# Designing a minibinder against a pyridoxamine 5'-phosphate oxidase family protein

The target, a pyridoxamine 5'-phosphate oxidase family protein from Dehalococcoidia: MTQAEELLEEVLNTQYFAVLSTLAEGLPYSNLVSFAVTEDLRSLVFVTNRNTRKYRNIQENGSISLLIDNRTNQPSDVSRAIAITAIGTSCEEIANKDRLQDIFLSRHPHLKQFVNAADNAIMLVTVHEYIIAGFDKTQRIVIT

The starting binder, 76 residues long: HEIELTEEEQYLLRTFQIFLADYDEANEGDDSGSRSEAARARVASDFRSYYRDLNEDDSDSSATEERADRLLRLIL

The target's site includes a largely hydrophobic patch (Y16, F17, L32, V33), a polar, basic region (Y29, T48, N49, N51, T52, R53, K54) and a stretch running from loop into helix (H110, L111, Q113, F114). The binder's first helix spans all three, and its second helix meets the last.

All structures here are computed, and every verdict on binding is a prediction drawn from them, not a measurement. Each variant is compared with the baseline, the best design so far.

## 1. E25Y

With E25Y, the design is predicted to bind much more weakly. Binder E25, in the first helix, hydrogen-bonds to target Y29 and the R53 backbone while lying against T52 and R53. The variant cannot be placed reliably on the target. A bulky, uncharged ring probably fits this basic region less well than a carboxylate. The starting design remains the baseline.

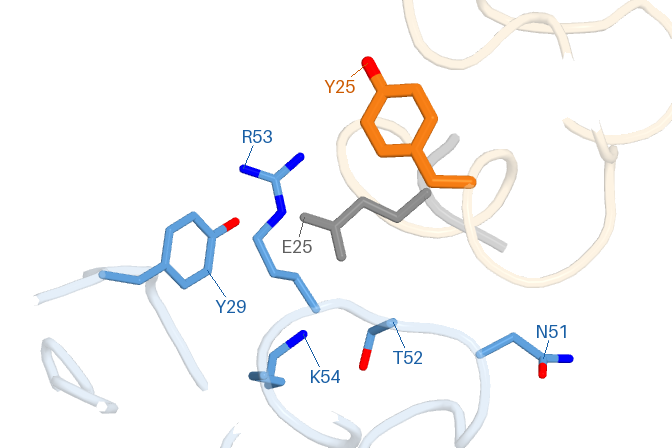
E25Y laid onto the baseline's pose, with the old side chain gray, the new one orange, and target Y29, T52, R53 and K54 blue. Here and below, any dashes link polar atoms that lie close in one sampled model; the text goes by what most predictions agree on, which may be fewer bonds.

## 2. D22K/Y50H

D22K/Y50H comes out far behind in the prediction. In the baseline, first-helix D22 forms a salt bridge with target K54, and second-helix Y50 rests on target L111 and Q113 and hydrogen-bonds to the F114 backbone. The variant yields no trustworthy complex. Lysine would put like charges together, and histidine has less reach than tyrosine, so either swap could be responsible. Neither is kept.

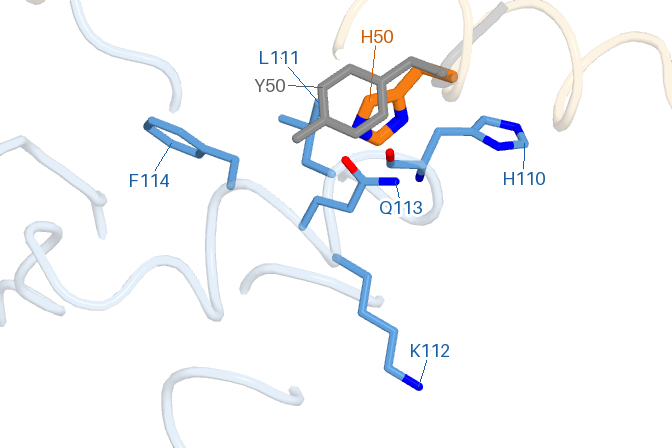
Y50H laid onto the baseline's pose, beside target H110 through F114.

## 3. E25H

E25H is predicted to be strongly deleterious. The binder's position again becomes uncertain. Histidine can form hydrogen bonds but lacks glutamate's charge and flexibility, which suggests that polarity alone is not enough beside target R53. E25 stays.

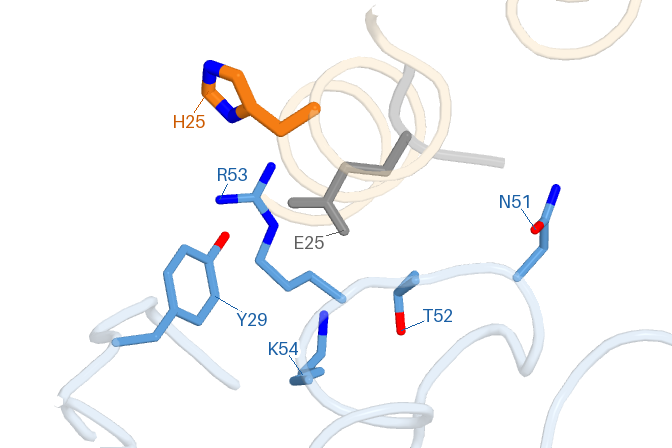
E25H among target Y29, N51, T52, R53 and K54.

## 4. Y11E/Y50H

The Y11E/Y50H variant is predicted to bind far more weakly. Binder Y11, early in the first helix, lies against target Y16, F17 and H108 and hydrogen-bonds to the last. No dependable arrangement emerges for the variant. Putting a charge against these rings is plausibly costly, but Y50H also appears in variant 2 and may contribute to both results. The baseline is unchanged.

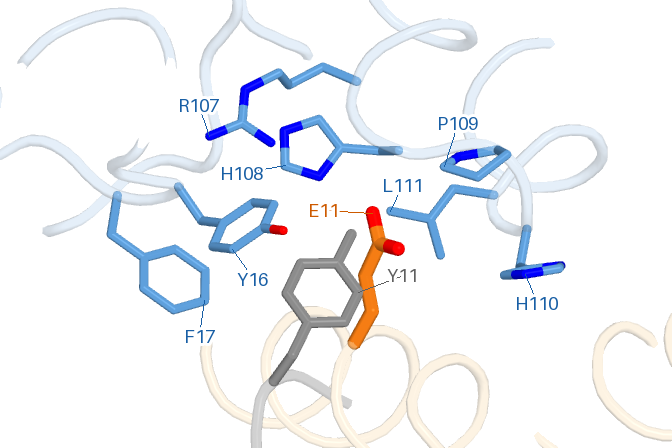
Y11E near target Y16, F17 and H108.

## 5. A26I

A26I is predicted to be neutral. Binder A26, in the first helix, only grazes target N49 and N51, whereas isoleucine settles against both. The added contact brings no evident gain, perhaps because polar amides offer little to a hydrocarbon side chain. Alanine is retained.

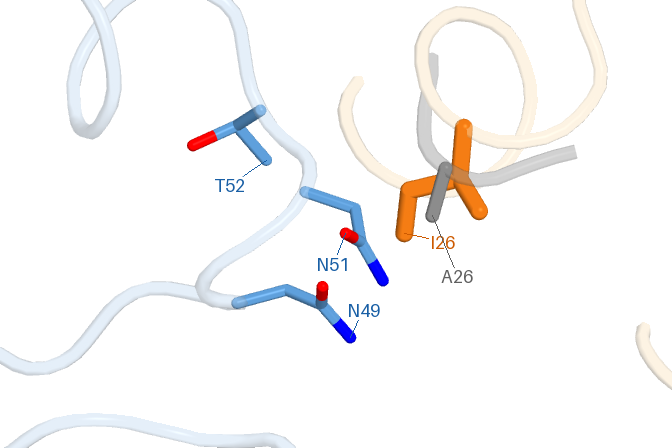
A26I beside target N49, N51 and T52.

## 6. F19M

F19M comes out ahead in the prediction. At this first-helix position, both side chains contact target L111 and F114, so the contact changes lie elsewhere. Binder L12, T15 and F16 all gain contact with target H110. Meanwhile binder D22 leaves target T52, binder Y50 leaves target L111, and binder S49 loses its hydrogen bond to target Q113.

Flexible methionine may preserve the hydrophobic contact while letting the helix settle differently than a rigid ring allows. This variant becomes the baseline.

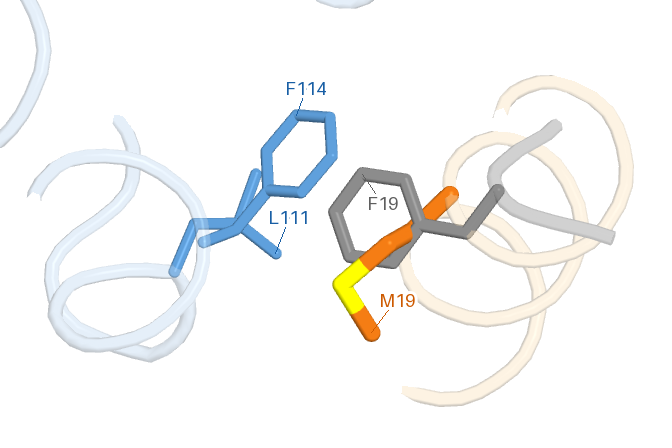
F19M with target L111 and F114.

## 7. E25N/Y50W

The prediction puts E25N/Y50W far behind. In the new baseline, binder E25 keeps its earlier partners and also makes a salt bridge and a backbone hydrogen bond with target K54. The shorter, neutral asparagine merely brushes target Y29 and N51.

Tryptophan keeps tyrosine's contact with target H110, adds a hydrogen bond to its backbone and reaches L111. However, binder T15 and F16 lose target H110, and binder D22 no longer rests on target T48. Losing the glutamate network is the likelier cause, though this pair cannot establish it. Both swaps are dropped.

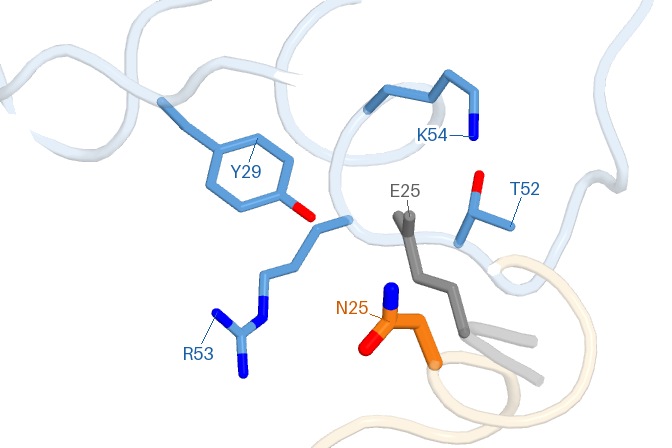
E25N near target Y29, T52, R53 and K54.

## 8. Y23H/Y50M

Y23H/Y50M is predicted to be deleterious. First-helix Y23 leans on target F114 and hydrogen-bonds to N120, while histidine holds no lasting contact, presumably for lack of reach. Methionine at binder position 50 keeps target H110 and adds L111.

Elsewhere, binder L12, T15 and F16 lose target H110, although binder L54 gains it and binder D22 regains target T52. Either swap might cause this rearrangement, and neither is carried forward.

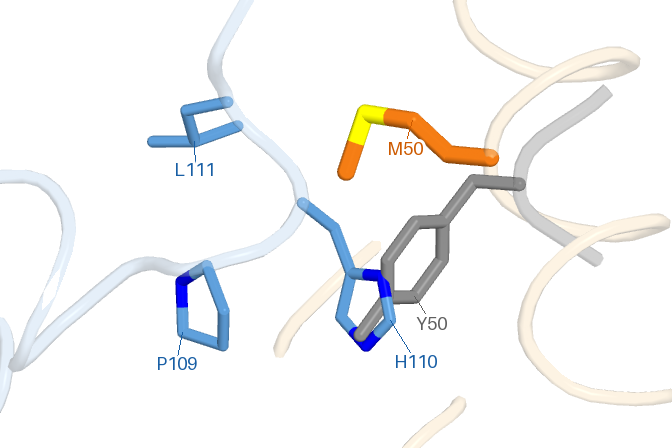
Y50M beside target P109, H110 and L111.

## 9. L12V/D46Y

With L12V/D46Y, the design is predicted to bind more tightly. In the first helix, valine touches target H110 as leucine does. In the second, D46 contacts only target Q113, while tyrosine also reaches F114. Binder Y23 gains target N49, binder A26 gains target T52, and the binder's loop residue E28 forms a salt bridge with target R53.

Aromatic packing against target F114 is an attractive explanation, but the smaller valine may also help. Both swaps enter the baseline.

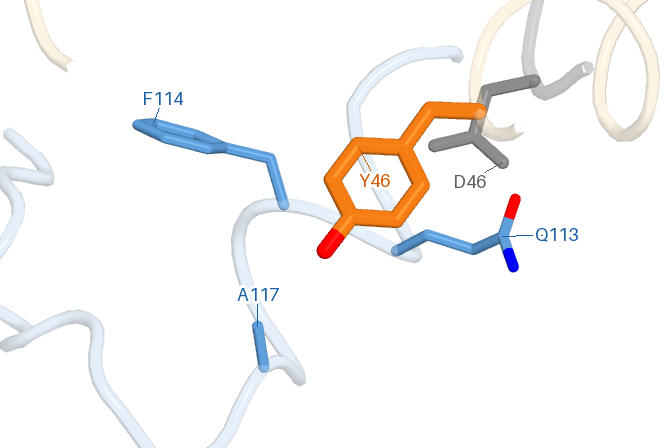
D46Y with target Q113, F114 and A117.

## 10. D22H/Y23V

D22H/Y23V is predicted to be highly deleterious. Baseline D22 hydrogen-bonds to target T48 and the N49 backbone and pairs with K54. Its neighbor Y23 spans target N49, F114 and N120. The variant has no reliable placement. One swap removes a negative charge and the other a ring and hydroxyl, and their costs cannot be separated. The baseline stands.

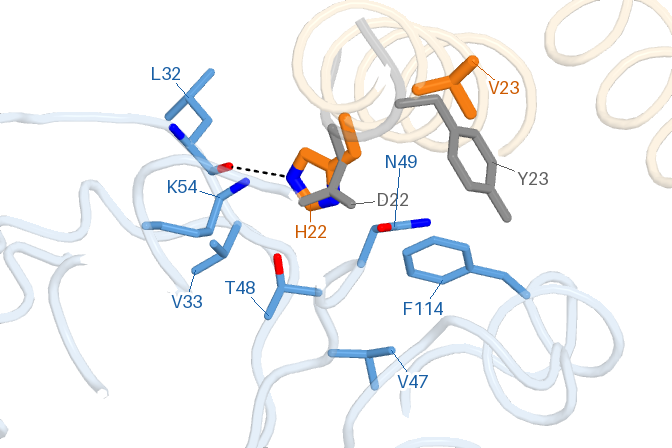
D22H/Y23V among target T48, N49, K54 and F114.

## 11. V12L/S49Y

V12L/S49Y comes out far behind in the prediction. Leucine still touches target H110. Second-helix S49 hydrogen-bonds to target Q113 in this baseline, but tyrosine finds no stable partner. Binder Y11 also loses a hydrogen bond to the target R107 backbone, and binder T15 loses its contact with target F17 and its hydrogen bond to H110. Extra bulk at either position may displace the first helix. Neither swap is kept.

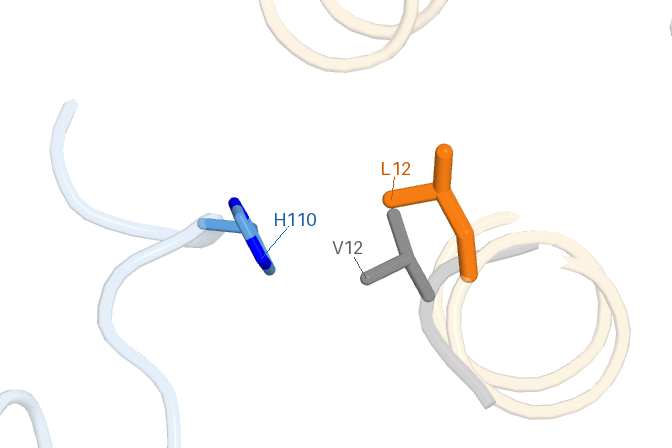
V12L next to target H110.

## 12. T15A/L54A

T15A/L54A is predicted to be beneficial. Alanine at first-helix position 15 keeps threonine's contacts with target F17 and L111 but gives up H110, hydrogen bond included. At second-helix position 54, neither leucine nor alanine consistently touches the target.

A small nonpolar side chain may fit better between target F17 and L111. Still, the contacts alone do not explain the gain, and L54A could act indirectly. Both swaps join the baseline.

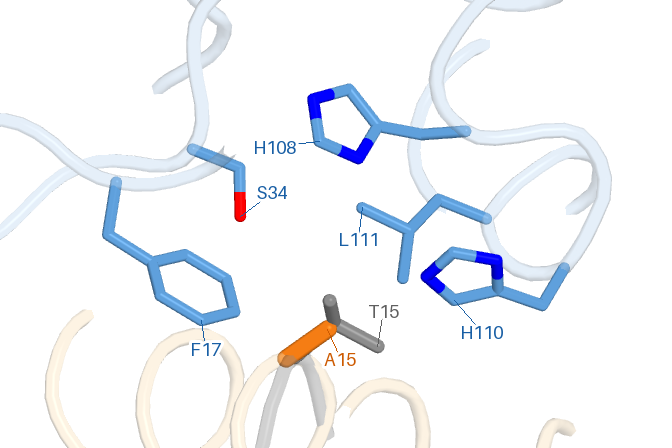
T15A near target F17, H110 and L111.

## 13. V12L/E25D

The V12L/E25D variant is predicted to bind more weakly. Leucine maintains contact with target H110. Aspartate retains target T52 and the R53 backbone hydrogen bond but loses Y29 and K54. Binder A15 also loses target L111 and binder A26 loses target T52, while binder D22 gains target F114.

Aspartate has glutamate's charge but is one methylene shorter, so reach appears to matter, although V12L may share the cost. The baseline is retained.

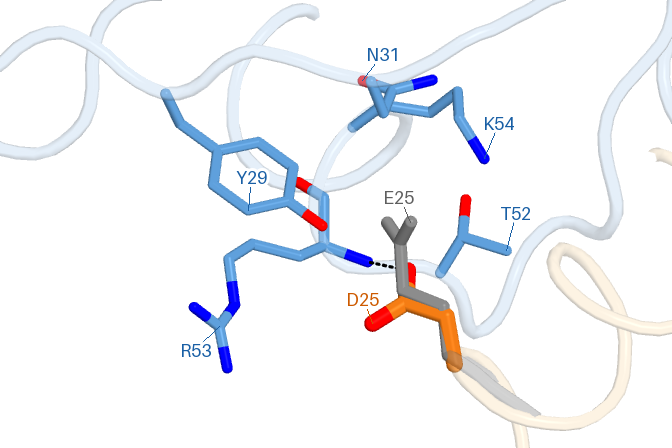
E25D among target Y29, T52, R53 and K54.

## 14. Y50W

Y50W comes out about level in the prediction. Both rings lie against target H110, and the larger offers no clear advantage, so tyrosine stays. Although the baseline has since changed, this result points toward E25N as the main liability in variant 7.

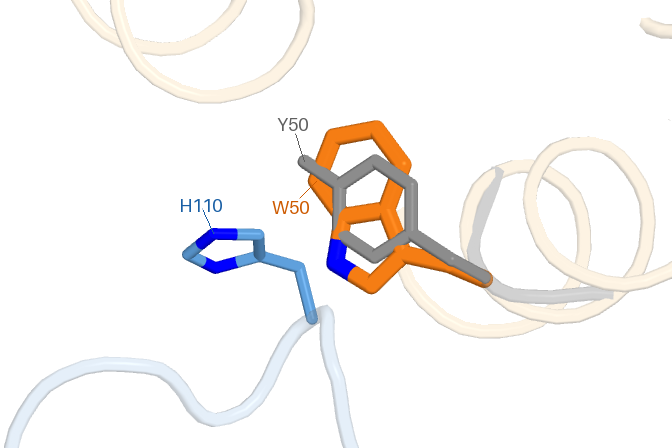
Y50W beside target H110.

## 15. R14V/Y50A

The prediction places R14V/Y50A behind the baseline. Valine at first-helix position 14 still contacts target F17, and alanine at binder position 50 still contacts target H110. The losses are remote: binder D22 stops resting on target T48, and binder E25 loses its packing against target Y29 and its hydrogen bond to the K54 backbone. The longer original side chains may help hold the binder's orientation. Both swaps are discarded.

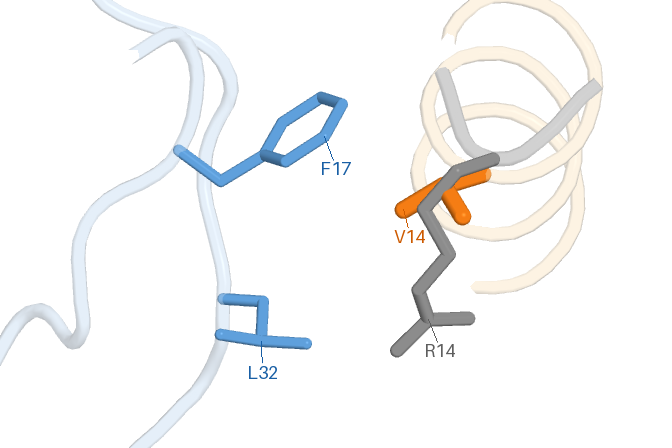
R14V near target F17 and L32.

## 16. V12L/R14V

With V12L/R14V, the design is predicted to bind much more weakly. The two positions keep their respective target partners, H110 and F17. Binder E8 and Y50 gain hydrogen bonds to target H110, but binder F16 loses that residue. Binder D22 shifts its packing from target T48 to T52, and binder Y23 leaves target N49.

These changes suggest a shifted helix for which new hydrogen bonds do not compensate. Neither swap is tested alone, and neither is adopted.

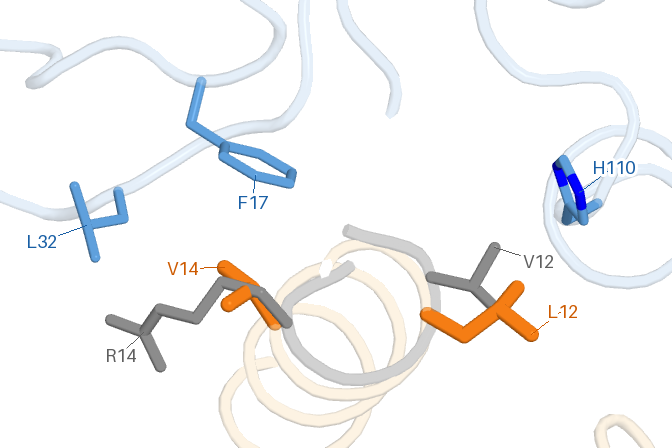
V12L/R14V with target F17, L32 and H110.

## The final design

The best design is variant 12, which carries L12V/T15A/F19M/D46Y/L54A. It comes out far ahead of the start in the prediction, and its interface is modeled with confidence.

Its sequence: HEIELTEEEQYVLRAFQIMLADYDEANEGDDSGSRSEAARARVASYFRSYYRDANEDDSDSSATEERADRLLRLIL

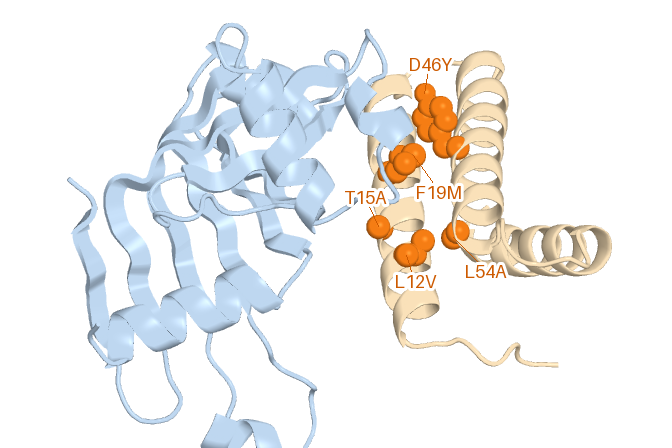
The final complex, with the target pale blue, the binder pale orange and side chains that differ from the start as orange spheres.

## What this target wants

The predictions favor acidic side chains at binder positions 22 and 25, which pair with target K54 and hydrogen-bond to nearby backbone. The evidence is strongest for E25, where both charge and length seem to count. Binder E28 and R42 add salt bridges to target R53 and D119, respectively, though neither position is varied.

Around target F114, the predictions favor methionine over phenylalanine at binder position 19, the only gain traced to a single swap. Paired swaps also support tyrosines at binder positions 23 and 46. Target F17 is covered by binder Y11, R14, A15 and I18, and target H110 by binder V12, F16 and Y50. Here the favored designs have small nonpolar residues at 12 and 15, an aromatic ring at 11, a long side chain at 14, and tyrosine or tryptophan at 50.

The predictions argue against replacing either acid at 22 or 25. More tentatively, they disfavor shortening binder residues 11, 14, 23 or 50 and enlarging 12 or 49. Added contact alone, as with A26I, does not ensure tighter predicted binding.